Target: PilT protein domain protein, from Bacteria.

Target sequence: MRQLLDTHIFIWFVMGDPRISVSIRSQIENNENLVSLASVWEMAIKHSIGKLNFDLAFDEFIEQQIIRNGIELLPITINHITVVAALPLHHRDPFDRILIAQALVENIPILSADKIFDLYPIRRIW
Starting binder sequence: SKLEKMRDKVKKAVAKGPNEEEFEELIFEFLKFVVENEDEFDKNGDSDWKIIEKVFQYLVKEYAKPLKENQ

Structure prediction before any mutation:
């Protein structure tokens, strides 16, 4: 099953953070995981201002996680952008809006602890 | 406020009729601004996030407009 990881879920998973339960860890390990370029961009910005740190250069870290965990990067297409422009307004940050649009267009569930995604016609796994 | 200044900057830049690359640069600049200041926006509550959401919606809508004037 293809599934989209939100930014926090991806970070927690790769860092071994216990906020990822055994059940959710199994869900990630036994399915095809997508990470949006929007999430990569968000992480790159946070890394550049010191709010997110790794032992490696950021690009090396991302490349290792894609290879090591078989994670697919999901590019942002015109179809995704068109849907972002039409999403109902629920005071969400731009990165979340991009993820919601991608989940809608790709017809895939999103793994996220944030219940705000339930306001949209997408499937949230947590 | 710096959010109001950024909103005005975005509106002025879009009004100049940017090309695709200039739009993408403007979107990335806005997103960087949002991440850099997110702690402040969280402290100010939903009012800042309402403005951010509308500015982003405006940017994406204008960027997504198909304008194919081929000659």
């Amino acid at each position: 099953m293809r599934q989209l990881l939100d930014t926090h879920i991806f970070i927690w998973f790769v860092m071994g953070d216990p906020r990822i339960s055994v059940s959710i860890r199994s869900q990630i390990e036994n399915n095809e995981n997508l990470v949006s370029l929007a999430s990569v961009w968000e992480m790159a910005i946070k890394h550049s201002i010191g709010k997110l740190n790794f032992d490696l250069a950021f690009d090396e870290f991302i490349e290792q996680q894609i290879i090591r965990n078989g994670i697919e990067l999901l590019p942002i297409t015109i179809n995704h952008i068109t849907v972002v422009a039409a999403l109902p307004l629920h005071h969400r940050d731009p990165f979340d809006r991009i993820l919601i649009a991608q989940a809608l267009v790709e017809n895939i569930p999103i793994l996220s602890a944030d219940k705000i995604f339930d306001l949209y016609p997408i499937r949230r796994i947590w | 406020s710096k959010l109001e200044k950024m909103r005005d900057k975005v509106k002025k830049a879009v009004a100049k009729g940017p090309n695709e690359e200039e739009f993408e640069e403007l979107i990335f600049e806005f997103l960087k601004f949002v991440v850099e200041n997110e702690d402040e926006f969280d402290k100010n509550g939903d009012s800042d996030w309402k403005i951010i959401e509308k500015v982003f919606q405006y940017l994406v809508k204008e960027y997504a407009k198909p304008l194919k004037e081929n000659q």

Every structure and every outcome here is computed: a structure prediction model's confidence in the interface stands in for binding, and nothing has been measured in a lab.

A first candidate makes two replacements in the binder, Glu38Ala on helix 2 and Glu53Gln on helix 3. Each removes a negative charge. How does it compare with the parent, the starting design?

Prediction: it ranks far worse, and the parent stays. In the parent, binder Glu38 forms a salt bridge with the target's Lys46, though it also sits near the like-charged Glu42. Binder Glu53 pairs with the target's Arg97, and its side chain hydrogen-bonds to the backbone of His90, His91 and Arg92. The model cannot place either new side chain with confidence. Lost charge pairing is a likely reason, but the two replacements cannot be separated.

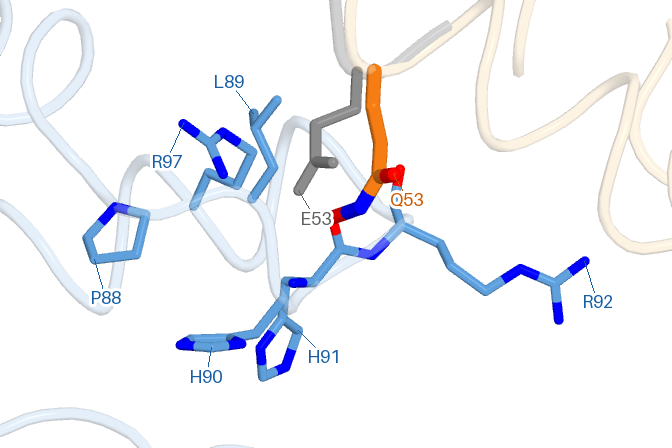
Close-up of Glu53Gln, with the old side chain in gray, the new one in orange, and the target's Pro88, Leu89, His90, His91, Arg92 and Arg97 in blue. Only one of the repeated predictions is pictured each time, with dashes for its possible hydrogen bonds; some don't hold up in repeat predictions, and the text doesn't count them.

The next candidate has Glu53Leu and Gln57Asn, both on binder helix 3. One trades an acid for a greasy side chain; the other shortens an amide. What happens?

Prediction: predicted affinity falls sharply, and the parent is unchanged. Binder Gln57 starts out hydrogen-bonded through its side chain to the backbone of the target's Ala85 and Leu87, while Glu53 holds the contacts already described. Neither replacement gets a reliable position. Leucine has no charge to offer Arg97, which probably hurts, though the share due to Gln57Asn is unknown.

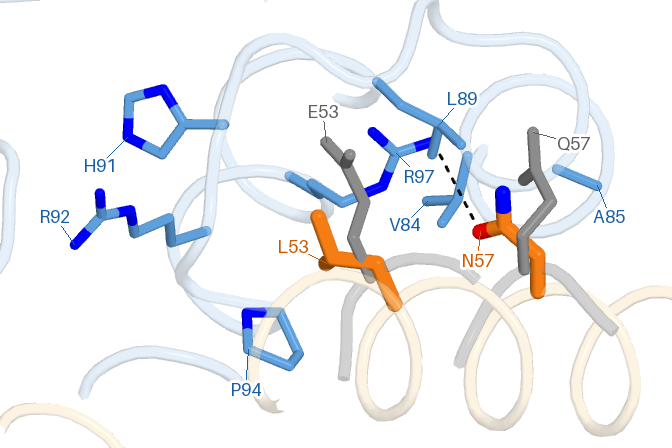
Close-up of Glu53Leu and Gln57Asn with the target's Val84, Ala85, Leu89, His91, Arg92, Pro94 and Arg97.

Now consider Lys54Arg with Phe56Tyr, again on binder helix 3. Both are conservative: base for base, ring for ring. Are they harmless?

Prediction: no, this candidate is predicted to bind worse than the parent, which is kept. Lys54 packs against the target's Leu89, and Arg54 only grazes it. Tyr56 keeps the contacts Phe56 has with Val84, Pro94 and Ile98, and adds Arg97. The added polar hydroxyl in a mostly greasy patch may be unwelcome, but the weaker contact at position 54 could matter as well.

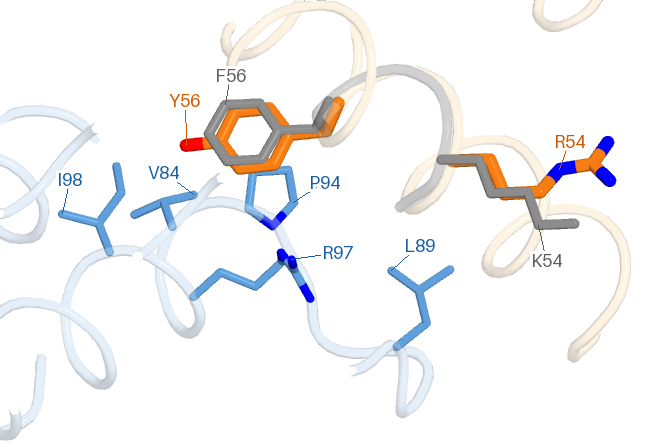
Close-up of Phe56Tyr and Lys54Arg with the target's Val84, Leu89, Pro94, Arg97 and Ile98.

A single replacement comes next: Phe30Tyr, on binder helix 2. The ring stays and a hydroxyl is added. Does the parent gain or lose?

Prediction: the replacement is predicted to be highly damaging, so the parent remains. Phe30 has only a faint contact with the target's Pro94, and Tyr30 has no dependable placement at all. So slight a contact does not explain so large a drop. The added polarity may disturb something other than the direct interface, but the contacts cannot show it.

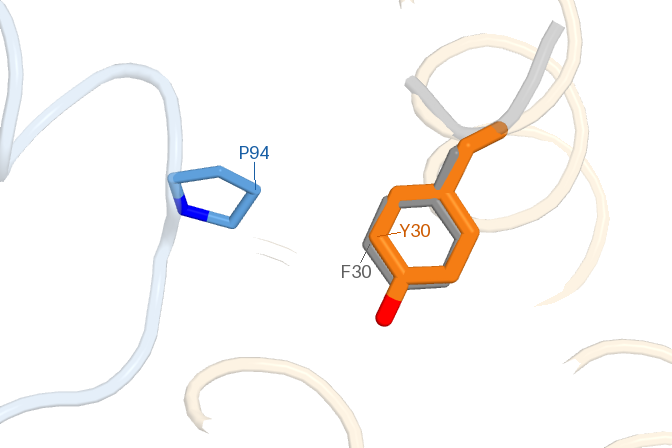
Close-up of Phe30Tyr with the target's Pro94.

Another candidate pairs Lys32Phe on binder helix 2 with Ile52Val on helix 3. One swaps a charged chain for an aromatic ring; the other trims a greasy side chain. Which way does the ranking move?

Prediction: it ranks better and becomes the parent, so both replacements are carried forward. Lys32 packs on the target's Ile45; Phe32 covers both Ile45 and Ile49. Val52 keeps the contact that Ile52 has with Pro94. The backbone of binder Val35 also gains a hydrogen bond to the target's Lys51. A greasy ring plausibly suits two isoleucines better than a charged chain does, although the pair was tested only together.

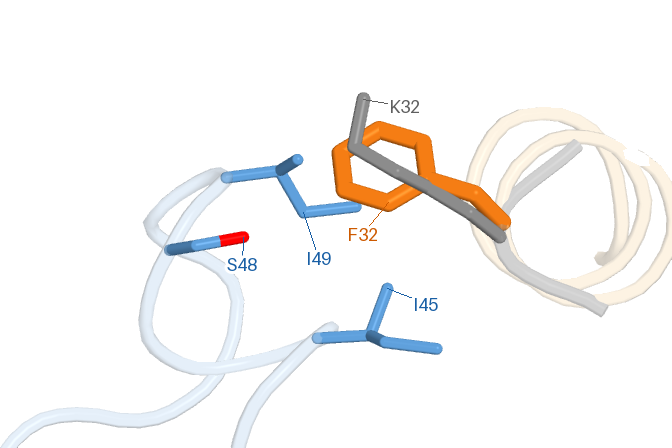
Close-up of Lys32Phe with the target's Ile45, Ser48 and Ile49.

On helix 3 of the new parent, Phe56Ile replaces an aromatic side chain with a smaller, branched one that is still greasy. Is greasiness enough?

Prediction: apparently not, as predicted affinity falls by a large margin and the parent is retained. Phe56 packs on the target's Val84, Pro94 and Ile98, whereas Ile56 cannot be positioned with any certainty. Isoleucine is smaller and lacks the flat ring, so it probably fills this patch less well.

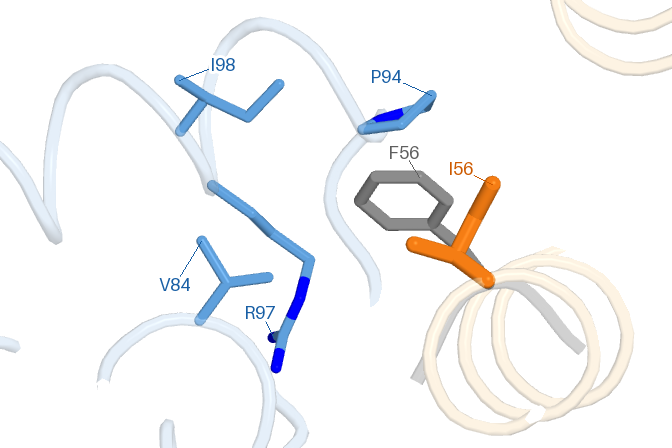
Close-up of Phe56Ile with the target's Val84, Pro94, Arg97 and Ile98.

Val52Tyr and Ala64Trp put two large aromatic side chains on binder helix 3. Does the extra surface pay off?

Prediction: this candidate ranks far worse than the parent, which does not change. Val52 packs on the target's Pro94, and Ala64 has only a slight contact with Ile81. The model commits to no position for either newcomer. Two big rings in place of two small side chains may simply be too bulky, but the pair does not reveal which one does the harm.

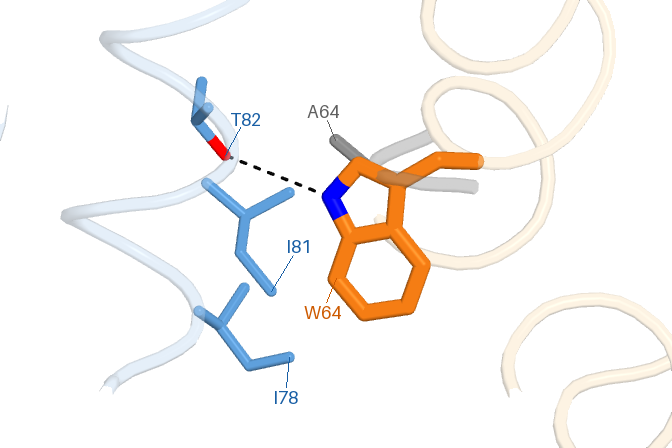
Close-up of Ala64Trp with the target's Ile78, Ile81 and Thr82.

Pro66Thr, near the end of binder helix 3, is tried alone. What does it do?

Prediction: it is predicted to be advantageous, and Thr66 joins the parent. Neither Pro66 nor Thr66 has a steady contact with the target. The one recorded change is elsewhere: binder Phe28 now also packs on the target's Ile45. How position 66 would bring that about is not visible in the contacts, so the cause stays open.

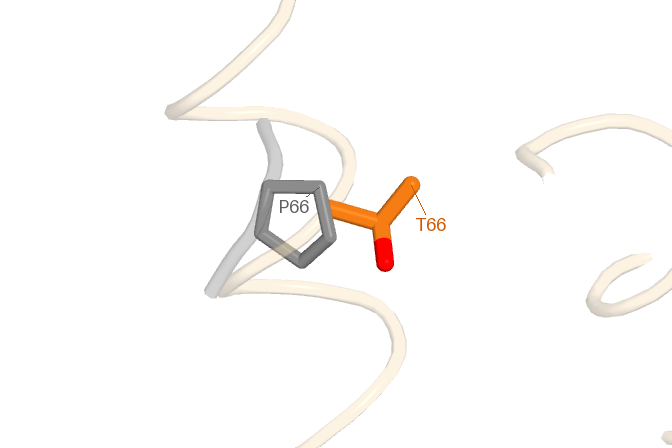
Close-up of Pro66Thr, where no target residue is close enough to be drawn.

The following candidate combines Leu31Thr on binder helix 2 with Glu53Asn on helix 3. One makes a greasy position smaller and more polar; the other removes a charge. Can the parent absorb both?

Prediction: it is predicted to bind much worse, and the parent holds. Leu31 packs on the target's Trp41, Pro94 and Phe95, while Thr31 loses Pro94. Asn53 gives up the salt bridge with Arg97 and the backbone hydrogen bonds, leaving only weak touches. Binder Ile27 gains a contact with Trp41, which evidently does not compensate. Lost charge and lost greasy surface probably both contribute, in unknown proportions.

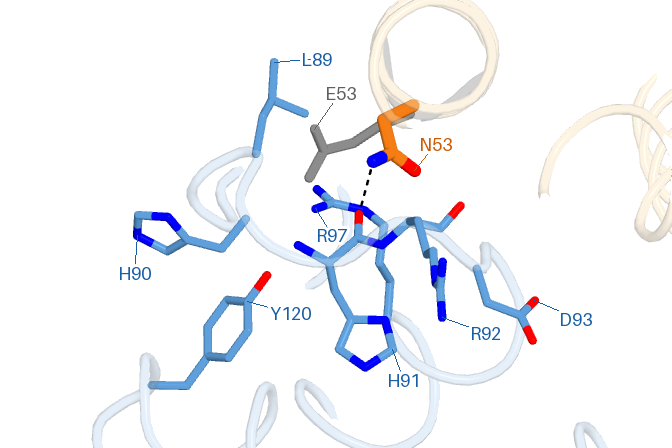
Close-up of Glu53Asn with the target's Leu89, His90, His91, Arg92, Asp93, Arg97 and Tyr120.

Asp46Thr and Val52Phe both fall on binder helix 3. An acid becomes a small neutral side chain, and a small greasy one becomes a large ring. What is the result?

Prediction: the pair is predicted to be severely damaging, leaving the parent in place. Asp46 lightly touches the target's His91, and Val52 packs on Pro94; neither replacement settles into a trustworthy pose. Since Val52 has the firmer contact, excess size there is a reasonable suspect, but the pair does not prove it.

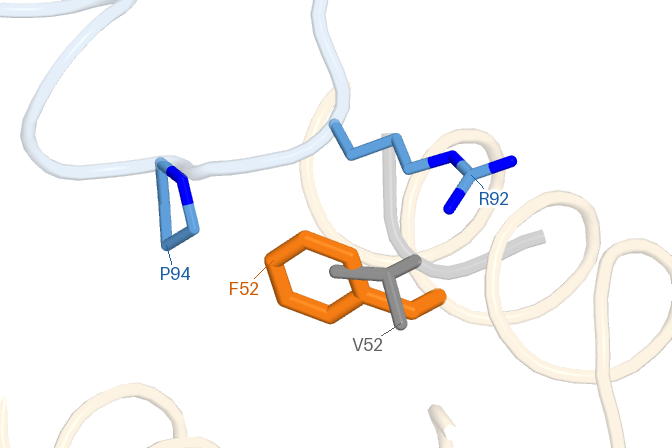
Close-up of Val52Phe with the target's Arg92 and Pro94.

Next come Phe32Gln and Glu38Leu, both on binder helix 2. A greasy ring turns polar, and an acid turns greasy. Where does that leave the candidate?

Prediction: far below the parent in the ranking, so neither is adopted. Phe32 packs on the target's Ile45 and Ile49, but Gln32 only skims them and Ser48. Glu38 forms salt bridges with Lys46 and Lys51; Leu38 merely brushes Lys46. Binder Phe28 loses Ile45, Val35 loses its backbone hydrogen bond to Lys51, and Phe56 gains Arg97. Each replacement seems mismatched to its neighbors, polar against greasy and greasy against charged.

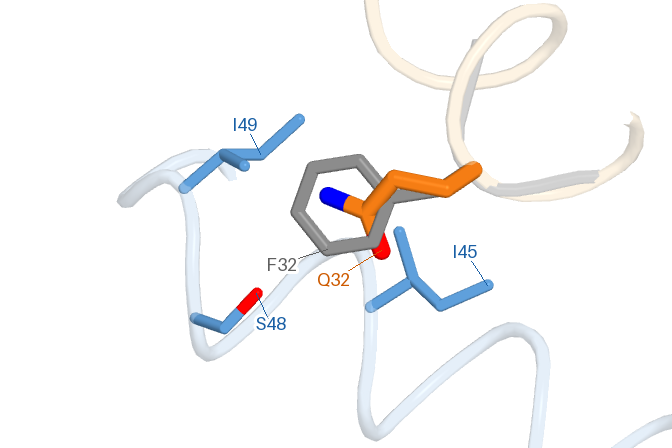
Close-up of Phe32Gln with the target's Ile45, Ser48 and Ile49.

Asp46Glu and Lys61Arg, on binder helix 3, each keep their charge while changing size. Does the ranking shift?

Prediction: hardly at all; both are tolerated together, and the parent is kept. Glu46 packs on the target's His91, which Asp46 only touches, and position 61 keeps a slight contact with Ala85. With charge preserved and contacts nearly the same, an even result is unsurprising.

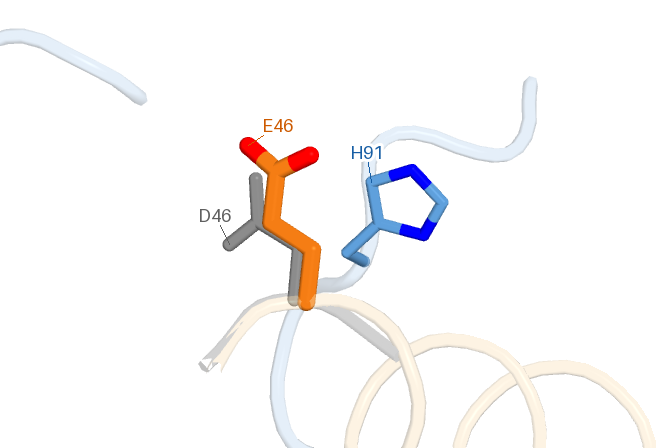
Close-up of Asp46Glu with the target's His91.

Val34Ile and Val35Leu enlarge two neighboring greasy side chains on binder helix 2. Does more greasy surface help?

Prediction: predicted affinity drops steeply, and the parent stands. Val34 packs on the target's Pro94, a contact Ile34 nearly loses. Leu35 keeps the contacts with Ile45, Lys46 and Phe95, along with the backbone hydrogen bond to Lys51, and adds Glu42. The contacts only partly explain so large a fall; added bulk in a tight space is one possibility.

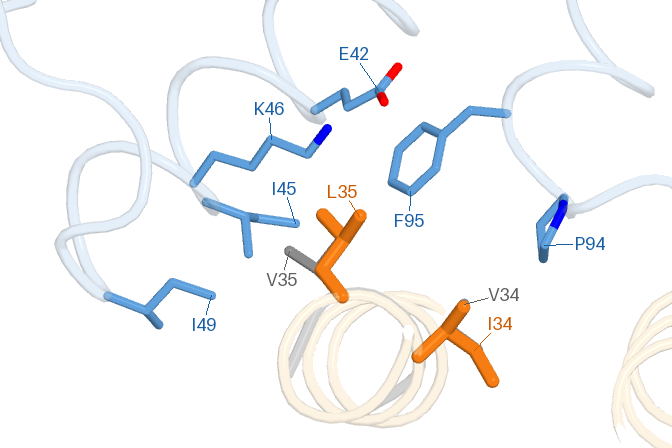
Close-up of Val35Leu and Val34Ile with the target's Glu42, Ile45, Lys46, Ile49, Pro94 and Phe95.

Glu20Gln on binder helix 2 is joined by Lys50Phe on helix 3. One neutralizes an acid; the other exchanges a base for an aromatic ring. Better or worse?

Prediction: better, and both replacements pass into the parent. Position 20 has no steady contact with the target before or after. Position 50 packs on the target's His91 in both versions. An aromatic ring may suit the histidine ring better than a charged chain, but a contribution from Gln20 cannot be excluded.

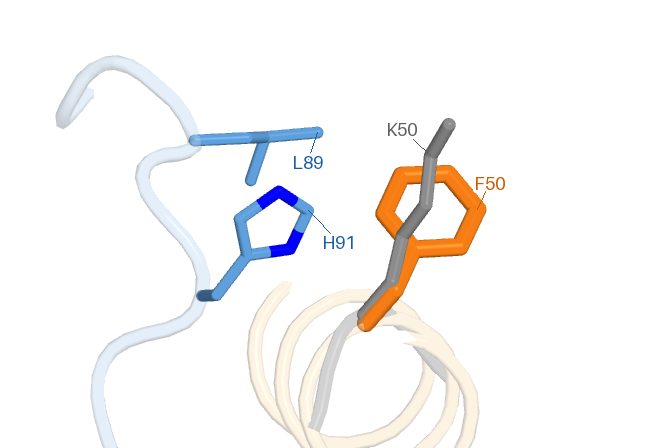
Close-up of Lys50Phe with the target's Leu89 and His91.

Val60Ile adds a little greasy bulk on binder helix 3. Does this single replacement matter?

Prediction: it is tolerated, ranking level with the parent, which is not replaced. Both side chains pack on the target's Ile81, Val84 and Ala85. The surroundings seem to accept the small increase in size without rewarding it.

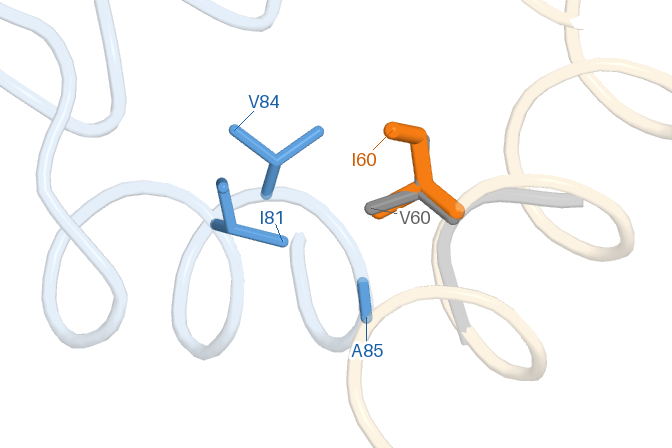
Close-up of Val60Ile with the target's Ile81, Val84 and Ala85.

Glu69Ala removes a charge near the end of binder helix 3. What does the model make of it?

Prediction: essentially no change, so the parent carries on. Position 69 has no steady target contact in either version, which fits the flat result. Binder Glu53 does lose its packing on the target's His90, with no evident cost.

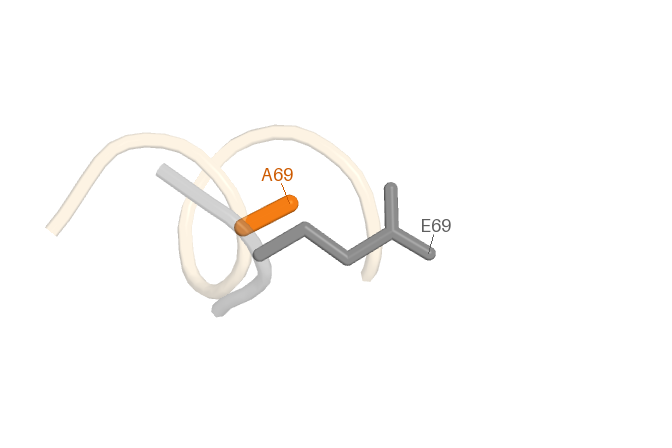
Close-up of Glu69Ala, where no target residue is close enough to be drawn.

Glu36Val on binder helix 2 and Ala64Leu on helix 3 both favor greasy side chains. Does the pair move the ranking?

Prediction: it comes out about even, and the parent is unchanged. Position 36 packs on the target's Ile49 either way. Leu64 gains Ile78 and Thr82, and binder Lys61 now packs on Ala85. Against that, Val35 loses its backbone hydrogen bond to Lys51, Phe56 loses Val84 and Val60 loses Ile81. Gains and losses may roughly cancel.

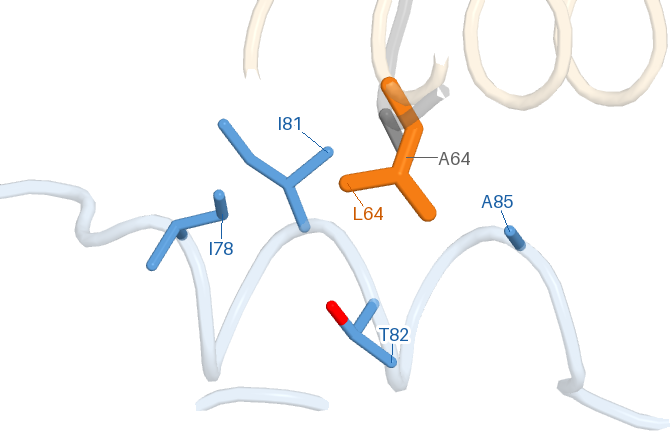
Close-up of Ala64Leu with the target's Ile78, Ile81, Thr82 and Ala85.

Asp46Ser, on binder helix 3, swaps an acid for a small neutral side chain. Is the charge needed?

Prediction: seemingly not, since the candidate ranks about level with the parent, which stays. Both Asp46 and Ser46 pack on the target's His91, so this contact does not appear to depend on a negative charge.

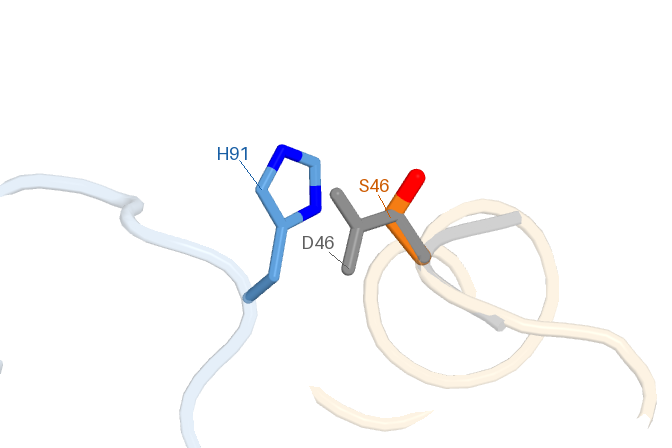
Close-up of Asp46Ser with the target's His91.

Glu53Asn and Gln57Asn shorten two side chains on binder helix 3, and the first also loses its charge. Can shorter polar groups do the same work?

Prediction: they are predicted to be strongly damaging together, and the parent survives. Asn53 keeps a side-chain hydrogen bond to the backbone of the target's Arg92 and packs on that residue, but loses the salt bridge with Arg97 and the contacts with Leu89, His90 and His91. Asn57 packs on Ala85 but no longer hydrogen-bonds to the backbone of Leu87. Shorter reach and missing charge are the likely causes, without a way to divide the blame.

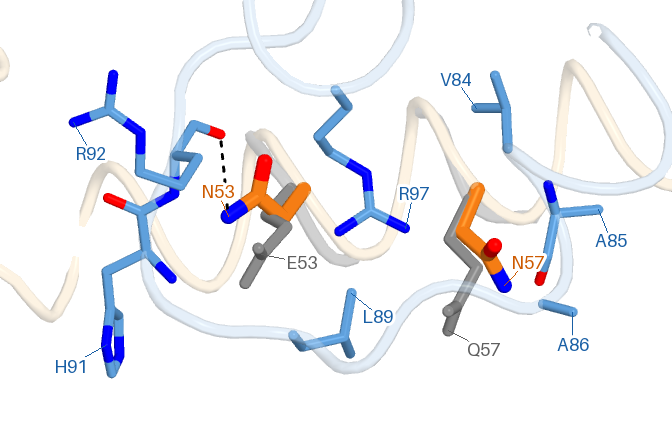
Close-up of Glu53Asn and Gln57Asn with the target's Val84, Ala85, Ala86, Leu89, His91, Arg92 and Arg97.

The best design overall is therefore the parent carrying Glu20Gln, Lys32Phe, Lys50Phe, Ile52Val and Pro66Thr. It ranks far better than the starting design, and its interface is predicted with confidence.

Best binder sequence: SKLEKMRDKVKKAVAKGPNQEEFEELIFEFLFFVVENEDEFDKNGDSDWFIVEKVFQYLVKEYAKTLKENQ

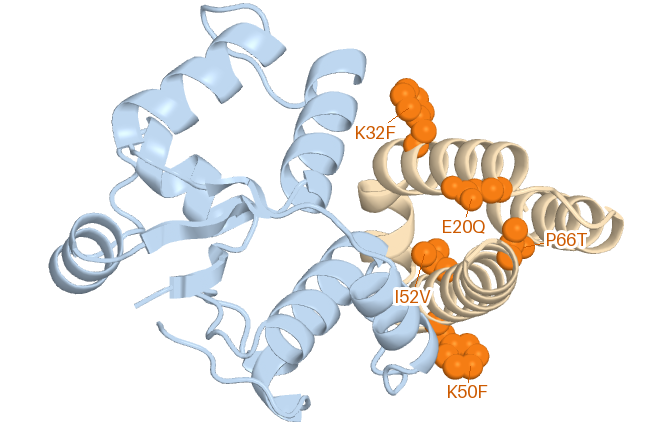
The whole final complex, with the target in pale blue, the binder in pale orange, and the side chains that differ from the start as orange spheres.

What does this target want from a binder? The predictions favor two helices with different duties. Helix 2 should offer greasy side chains to the target's Trp41, Ile45, Ile49, Pro94 and Phe95: Leu31, Phe32, Val34 and Val35 do this in the best design. Polar replacements at 31 and 32, and larger ones at 34 and 35, appear only in pairs that fall badly, so the individual costs remain uncertain. Phe30 is best left alone, even though its contact is slight.

Charge matters at chosen points. Glu38 faces the target's Lys46 and Lys51, and Glu53 faces Arg97 while bonding to the nearby loop backbone. Every candidate that neutralizes either one ranks far worse, though always alongside a second replacement. Gln57 is also worth keeping, with the same caution.

On helix 3, the predictions favor a phenylalanine at 56; isoleucine alone is heavily penalized, and tyrosine does worse in a pair. Position 52 seems to want a modest greasy side chain, since valine belongs to an improved pair and both large rings belong to failing ones. Phenylalanine at 50 looks promising against His91. Positions 46, 60 and 69 are more forgiving: serine at 46, isoleucine at 60 and alanine at 69 each leave the ranking about level.

Above all, avoid removing the paired charges, placing polar groups against greasy patches, or assuming that a bigger side chain is a better one. Pro66Thr adds a final caution: a residue without steady target contact can still shift the prediction, for reasons the contacts do not reveal.